The target is a YcxB-like protein from Bacillota: MHGPNGKHVTKITWDEFVKWQRWDEWPERLDNPPLTVETTFWYKEKEYMVTSLRGEYVIVTQPDFTEIICNKNFLTLLNMPFDNQKSFKELIGEFQFEN

The starting nanobody, numbered sequentially rather than by an antibody scheme, is: EVQLLESGGGLVQPGGSLRLSCAASGFTFYRFAMSWVRQAPGKGPEWVSGIIGLSGNTYYARSVEGRFTISRDNSKNTLYLQMNSLRAEDTAVYYCAKIPFGNIRDVGDGLGHRGQGTLVTVSS

A model of the two together, with the target as the first chain:
């Protein structure tokens, strides 16, 4: 199975991504929502997933689920170096999200 | 094309049980978080329960916690909702929802997909 050519994908801005996390609907965890986020995206012909495993947020490759980065704090994860010193947040404009 | 088909609704007395099923097709089921959303007559949609694809972790609205159990069978592309100790306030159309990105509490008003729904009526 190949990337975006065989899948429904879309671009999402950082502000849209934050909006769809619905952090304001988790009043006790506005800056670190519950481990309820799971999103697949393509970047440079590789497939990744933002999700949670064993009490932490992770970004993993697919289909092998190799961990790239992890953190207990979601915002920290999204600001950690992901590719060549740039974070998920900095690169999100280049991602294609599986819809 | 994404298809979600809910079934298992019906009429039940308070205190009774029902099991809802959702048959999914048109996407790679195990890669997506899934939710149940319900809508009572004259009200907006209400998130009920969700399940993460990779971890299998489950989450519930306070109003159903302890009474409802969400589960999935990835080999059958099927999502389930076991509903026990049903109450009149659980009366609603129940929708299965595919959550493409974002929080599983998304009620499907964005880029998500949901099915046609199955009616659950709890009446004394």
């Amino acid at each position: 199975m190949h990337g975006p050519n065989g899948k429904h994908v879309t671009k999402i801005t950082w502000d849209e991504f934050v909006k769809w996390q619905r952090w304001d609907e988790w009043p006790e965890r506005l800056d670190n929502p519950p481990l309820t986020v799971e999103t697949t995206f393509w970047y440079k012909e590789k497939e990744y997933m933002v999700t949670s495993l064993r009490g932490e947020y992770v970004i993993v490759t697919q289909p092998d689920f190799t961990e790239i980065i992890c953190n207990k704090n979601f915002l920290t994860l999204l600001n950690m170096p992901f590719d060549n010193q740039k974070s998920f947040k900095e690169l999100i404009g280049e991602f294609q999200f599986e819809n | 094309e994404v298809q979600l088909l809910e079934s298992g609704g019906g009429l039940v007395q308070p205190g009774g049980s029902l099991r809802l099923s959702c048959a999914a097709s048109g996407f790679t089921f195990y890669r997506f978080a899934m939710s149940w959303v319900r809508q009572a007559p004259g009200k907006g949609p209400e998130w009920v329960s969700g399940i993460i694809g990779l971890s299998g972790n489950t989450y519930y609205a306070r109003s159903v916690e302890g009474r409802f159990t969400i589960s999935r069978d990835n080999s059958k592309n099927t999502l389930y909702l076991q509903m026990n100790s049903l109450r009149a306030e659980d009366t609603a159309v129940y929708y299965c929802a595919k959550i493409p990105f974002g929080n599983i509490r998304d009620v499907g008003d964005g880029l998500g997909h949901r099915g046609q729904g199955t009616l659950v009526t709890v009446s004394s």

None of these binders has been made or tested; all structures and binding effects are predictions.

What happens when the nanobody takes G53Q in CDR2 and P100H in CDR3? It ranks far worse, so the start remains the working design. Originally, G53 hydrogen-bonds through its backbone to target E38, and P100 rests against target N99. The variant cannot be placed reliably, but losing flexible glycine and rigid proline could reshape both loops.

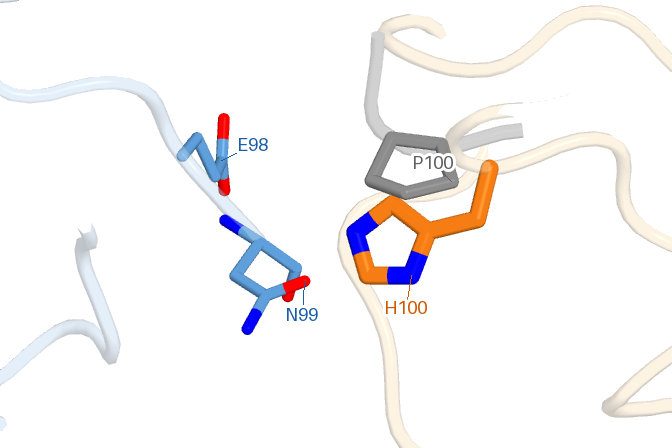
P100H near target E98 and N99, with the old side chain gray, the new one orange and target residues blue. Only one of the repeated predictions is pictured each time, with dashes for its possible hydrogen bonds; some don't hold up in repeat predictions, and the text doesn't count them.

How do F32V in CDR1 and I52Y in CDR2 fare? The pair ranks worse and is dropped. Binder F32 normally lies against target E98, and I52 against target T36 and E38. The new contacts are uncertain; valine may leave a gap, or tyrosine may fit awkwardly.

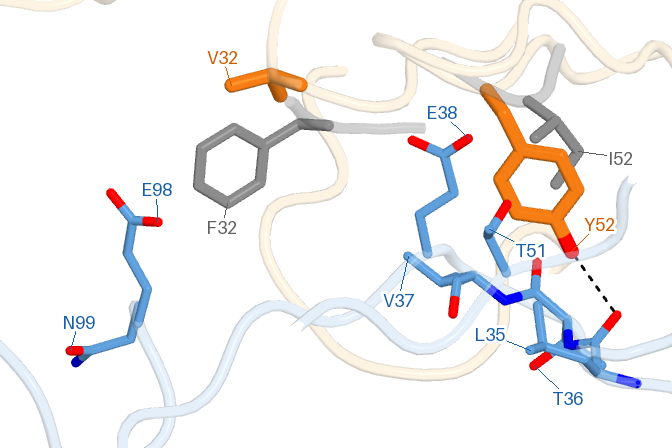
I52Y and F32V with target T36, E38 and E98.

What about I52H with L54Y, both in CDR2? The calculation strongly disfavors them. Binder L54 nestles among target M49, T51, L53 and F65, a largely hydrophobic patch suited to leucine. No dependable structure emerges, though polar rings might disturb that patch or the packing beside target E38.

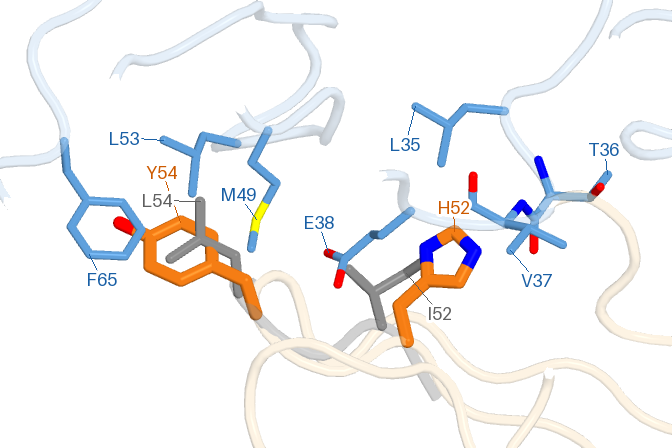
L54Y and I52H with target E38, M49, L53 and F65.

Where do F32H, I52R and the CDR3 substitution L111G lead? To a far worse rank. Two hydrophobic contact residues become polar, while L111, which only grazes target T10, W20 and N99, loses its side chain. With the binding geometry unresolved, no single substitution can take the blame.

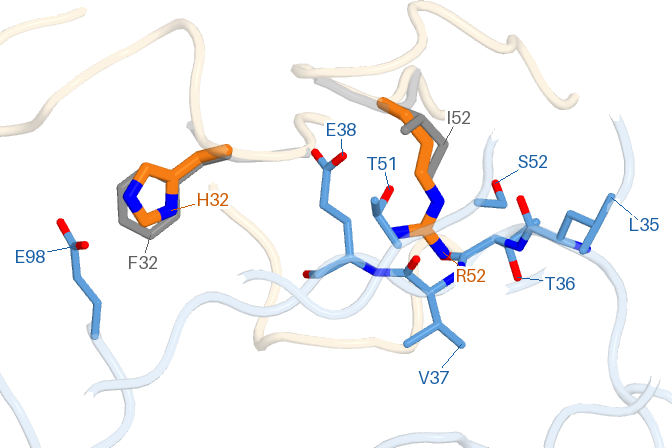
I52R and F32H, overlaid on the earlier pose, near target T36, E38 and E98.

How does CDR3 respond to F101D and N103D? Affinity is expected to fall sharply. Binder F101 sits against target I12, W20 and T39, while N103 touches target W26 and hydrogen-bonds to T36. The variant's placement is uncertain, but burying negative charges beside these nonpolar side chains is probably costly.

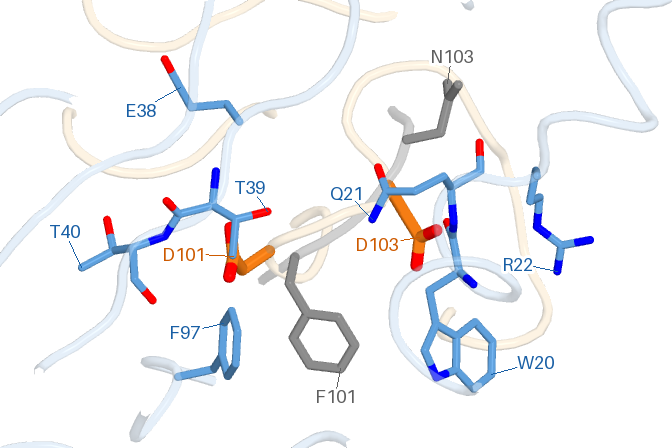
F101D and N103D, overlaid on the earlier pose, near target W20, R22 and T39.

What do G53R, S55G and D106G do together? They rank far worse, with no trustworthy bound structure. Binder S55 in CDR2 hardly meets the target, but D106 in CDR3 forms a salt bridge with target R22 that glycine cannot make. Arginine at 53 might also crowd the backbone's approach to target E38.

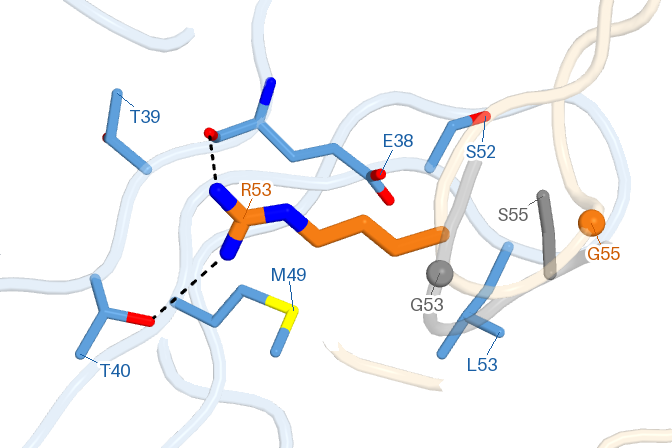
G53R and S55G near target E38, S52 and L53.

What if I52F and L111F add two phenylalanines? The design ranks worse, and its contacts cannot be assigned. Every aromatic tried at binder position 52 has accompanied a decline, suggesting that rings fit poorly against target T36 and E38, although none has been tried alone.

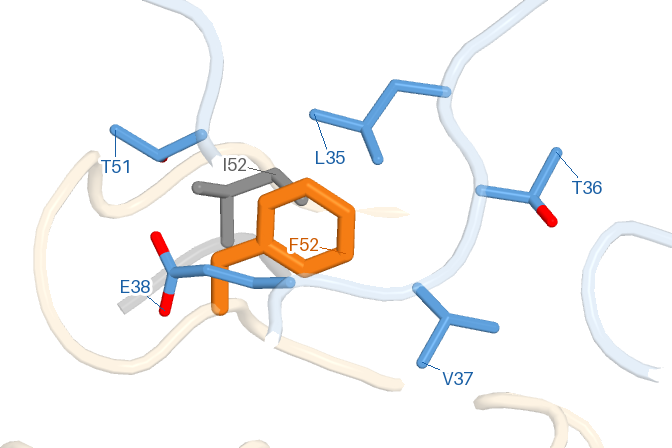
I52F beside target T36, V37 and E38.

How does F32Y combine with R105G in CDR3? The calculation disfavors the pair. Glycine removes the long side chain that leans on target W26, while tyrosine adds a hydroxyl to the ring beside target E98. Either could matter, and no reliable pose distinguishes them.

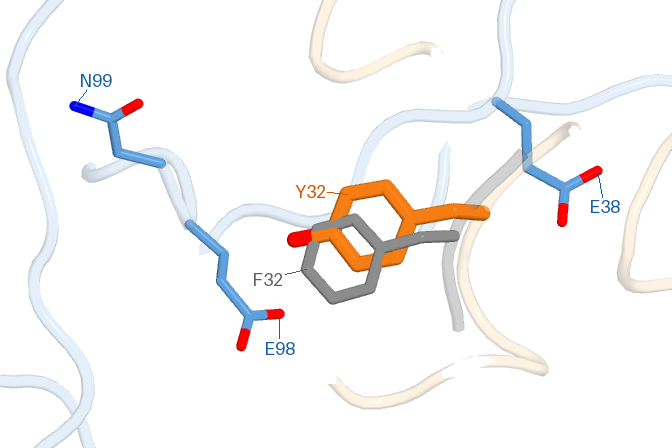
F32Y near target E38, E98 and N99.

What comes of I104Y and L111S in CDR3? They are expected to reduce affinity, so the starting sequence stays. Binder I104 presses against target T36, and their backbones share a hydrogen bond. A bulky ring might disrupt that pairing, but the new arrangement is unclear.

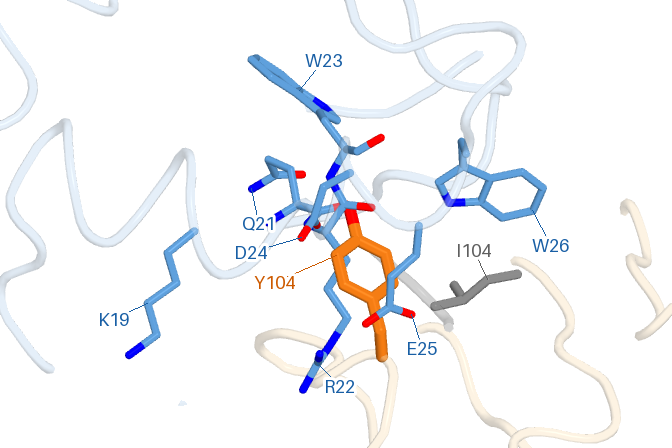
I104Y, overlaid on the earlier pose, near target R22, E25 and W26.

What is the effect of R31K in CDR1 with I52L? This ranks better and becomes the working design. Like arginine, K31 forms salt bridges with target E47 and E98 and sits near the positive K7, but it also touches target M49. L52 keeps contact with target E38 and gives up T36.

Elsewhere, binder Y30 and S55 gain hydrogen bonds to target Q62 and E38, respectively, while binder Y59 loses target L35 and T36, and F101 loses target I12. Both substitutions preserve side-chain chemistry, so the gain may come from the loops settling differently.

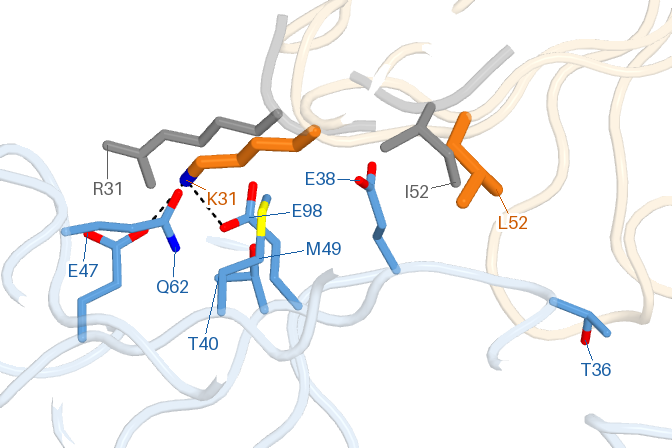
R31K and I52L with target E38, E47, M49 and E98.

What follows from K31R together with F101L? The design ranks worse and is set aside. R31 retains the salt bridges but loses target M49. Binder F101 currently reaches target T10, W20, F97 and N99, whereas leucine reaches I12 and F97. Binder Y59 recovers its contacts, but Y30 and S55 lose their new hydrogen bonds. Poorer coverage of the target's aromatic patch is one plausible cause, and the reversal at 31 is another.

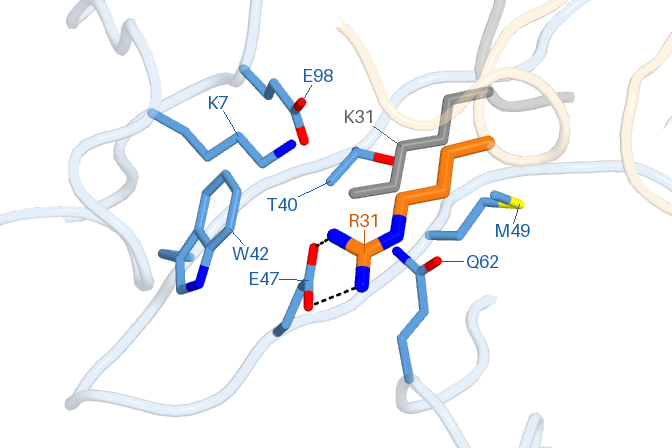
K31R among target K7, E47, M49 and E98.

How are L54D and P100E received? The calculation strongly disfavors them and finds no convincing pose. Aspartate replaces a leucine lying against target M49, T51 and F65, and glutamate replaces the proline beside target N99. Besides sacrificing nonpolar contact, these acids may be repelled by target E38 and E98.

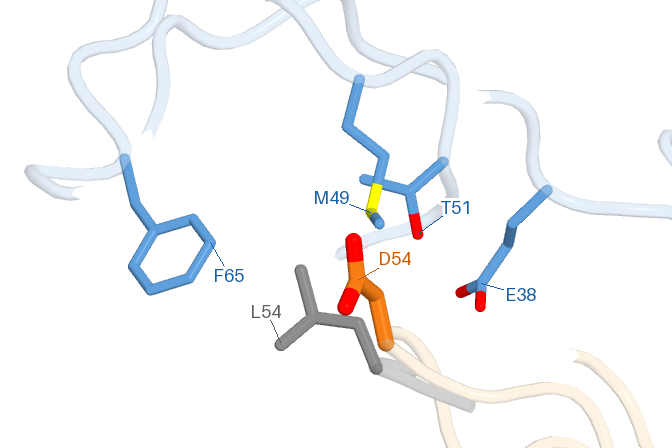
L54D, overlaid on the earlier pose, with target E38, M49, T51 and F65.

And F32M, G53L and L54D together? This design ranks far worse, with its placement unresolved. It removes the ring touching target N99 and alters both G53 and L54, whose backbones hydrogen-bond to target E38. The result fits the idea that this turn needs glycine followed by a hydrophobic residue.

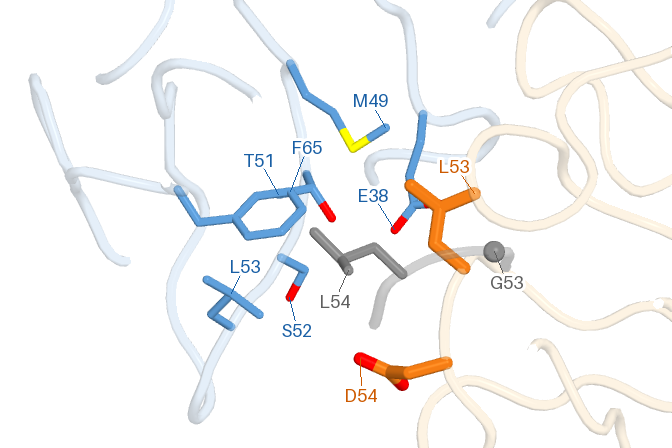
L54D and G53L, overlaid on the earlier pose, near target E38, M49 and F65.

What do G110D and L111F bring to CDR3? They are expected to enhance affinity, and both join the working design. Position 110 makes no lasting target contact before or after, and F111 only brushes target W20, where leucine rested more firmly. Binder F101 regains target I12, but the contacts do not clearly explain the gain.

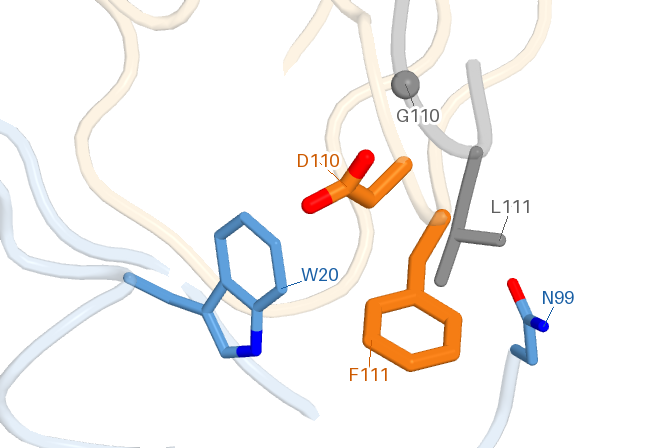
L111F and G110D with target W20 and N99.

How does the working design take F32Y and L52F? It ranks far worse, and neither is kept. Binder F32 lies against target E98 and N99, and L52 against target E38. The new contacts are unknown, but both replacements have appeared in disfavored designs, suggesting limited room at one or both sites.

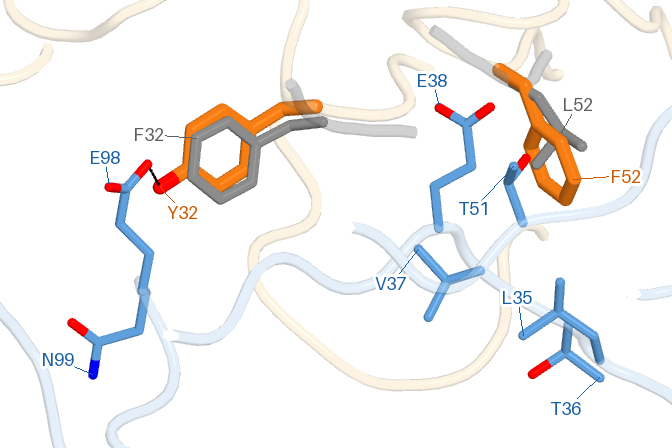
L52F and F32Y with target E38, E98 and N99.

What about G53Q alongside F111H? A large loss of affinity is expected, and no pose is dependable. Binder F111 only skims target W20, while G53 hydrogen-bonds to target E38. Every design replacing this glycine has ranked far worse, so a side chain may obstruct that bond, though other substitutions were always present.

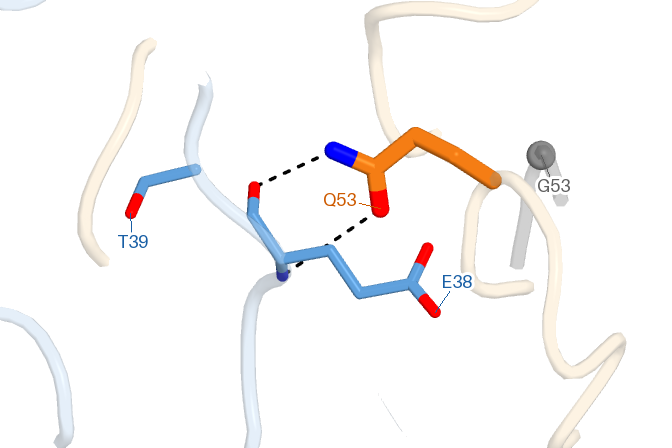
G53Q beside target E38 and T39.

How does CDR2 fare with L52R, S55T and N57S? The design ranks better, and all three are kept. Where leucine simply touched target E38, R52 adds a salt bridge to it, contacts target T36, and hydrogen-bonds to target S52 and the L35 backbone. T55 turns glancing contacts into a backbone hydrogen bond with target E38 and packing against S52. Position 57 loses its faint touch on target S52, and binder L54 shifts from target M49 toward E38 and T51.

Arginine's flexible, positive side chain plausibly suits this acidic site, although the credit is shared. Its earlier poor showing may reflect the accompanying F32H and L111G.

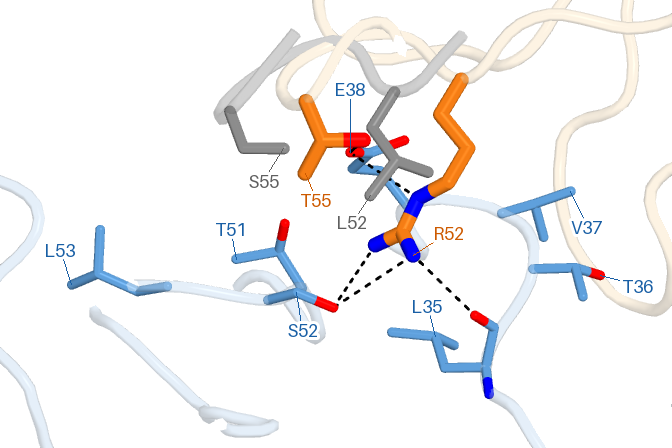
L52R and S55T with target L35, T36, E38 and S52.

This is the best design overall, ranking far better than the start, with a confidently predicted interface: EVQLLESGGGLVQPGGSLRLSCAASGFTFYKFAMSWVRQAPGKGPEWVSGIRGLTGSTYYARSVEGRFTISRDNSKNTLYLQMNSLRAEDTAVYYCAKIPFGNIRDVGDDFGHRGQGTLVTVSS

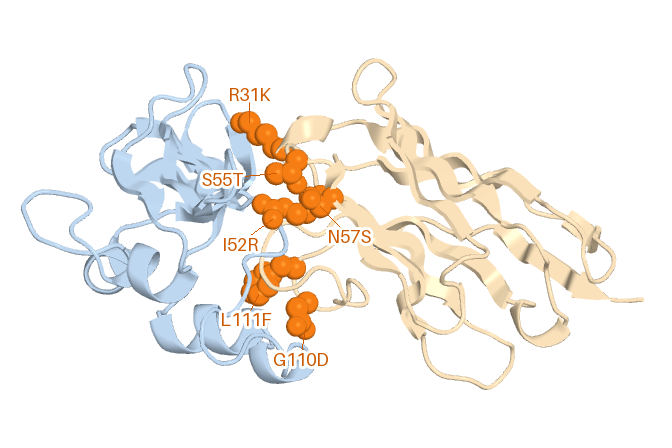
The final complex, with the target pale blue, the binder pale orange and side chains that differ from the start as orange spheres.

What does this target want from a binder? The predictions favor positive side chains facing its acids: lysine at binder position 31 for target E47 and E98, and arginine at 52 for target E38. That glutamate also takes backbone hydrogen bonds from binder G53, L54 and T55.

They also favor hydrophobic cover, with binder L54 and Y30 against target F65, F32 against target E98, and F101 across target I12, W20 and F97. In CDR3, the best design retains P100, I104, R105 and D106, which meet target N99, T36, W26 and R22, respectively. Binder D110 and F111 are favored as a pair, for unclear reasons.

The calculations argue against aromatics at binder position 52, any side chain at 53, replacing F32, acids at 54, 100, 101 or 103, and glycine at 105 or 106. Because every design changes several residues at once, each of these preferences remains an inference.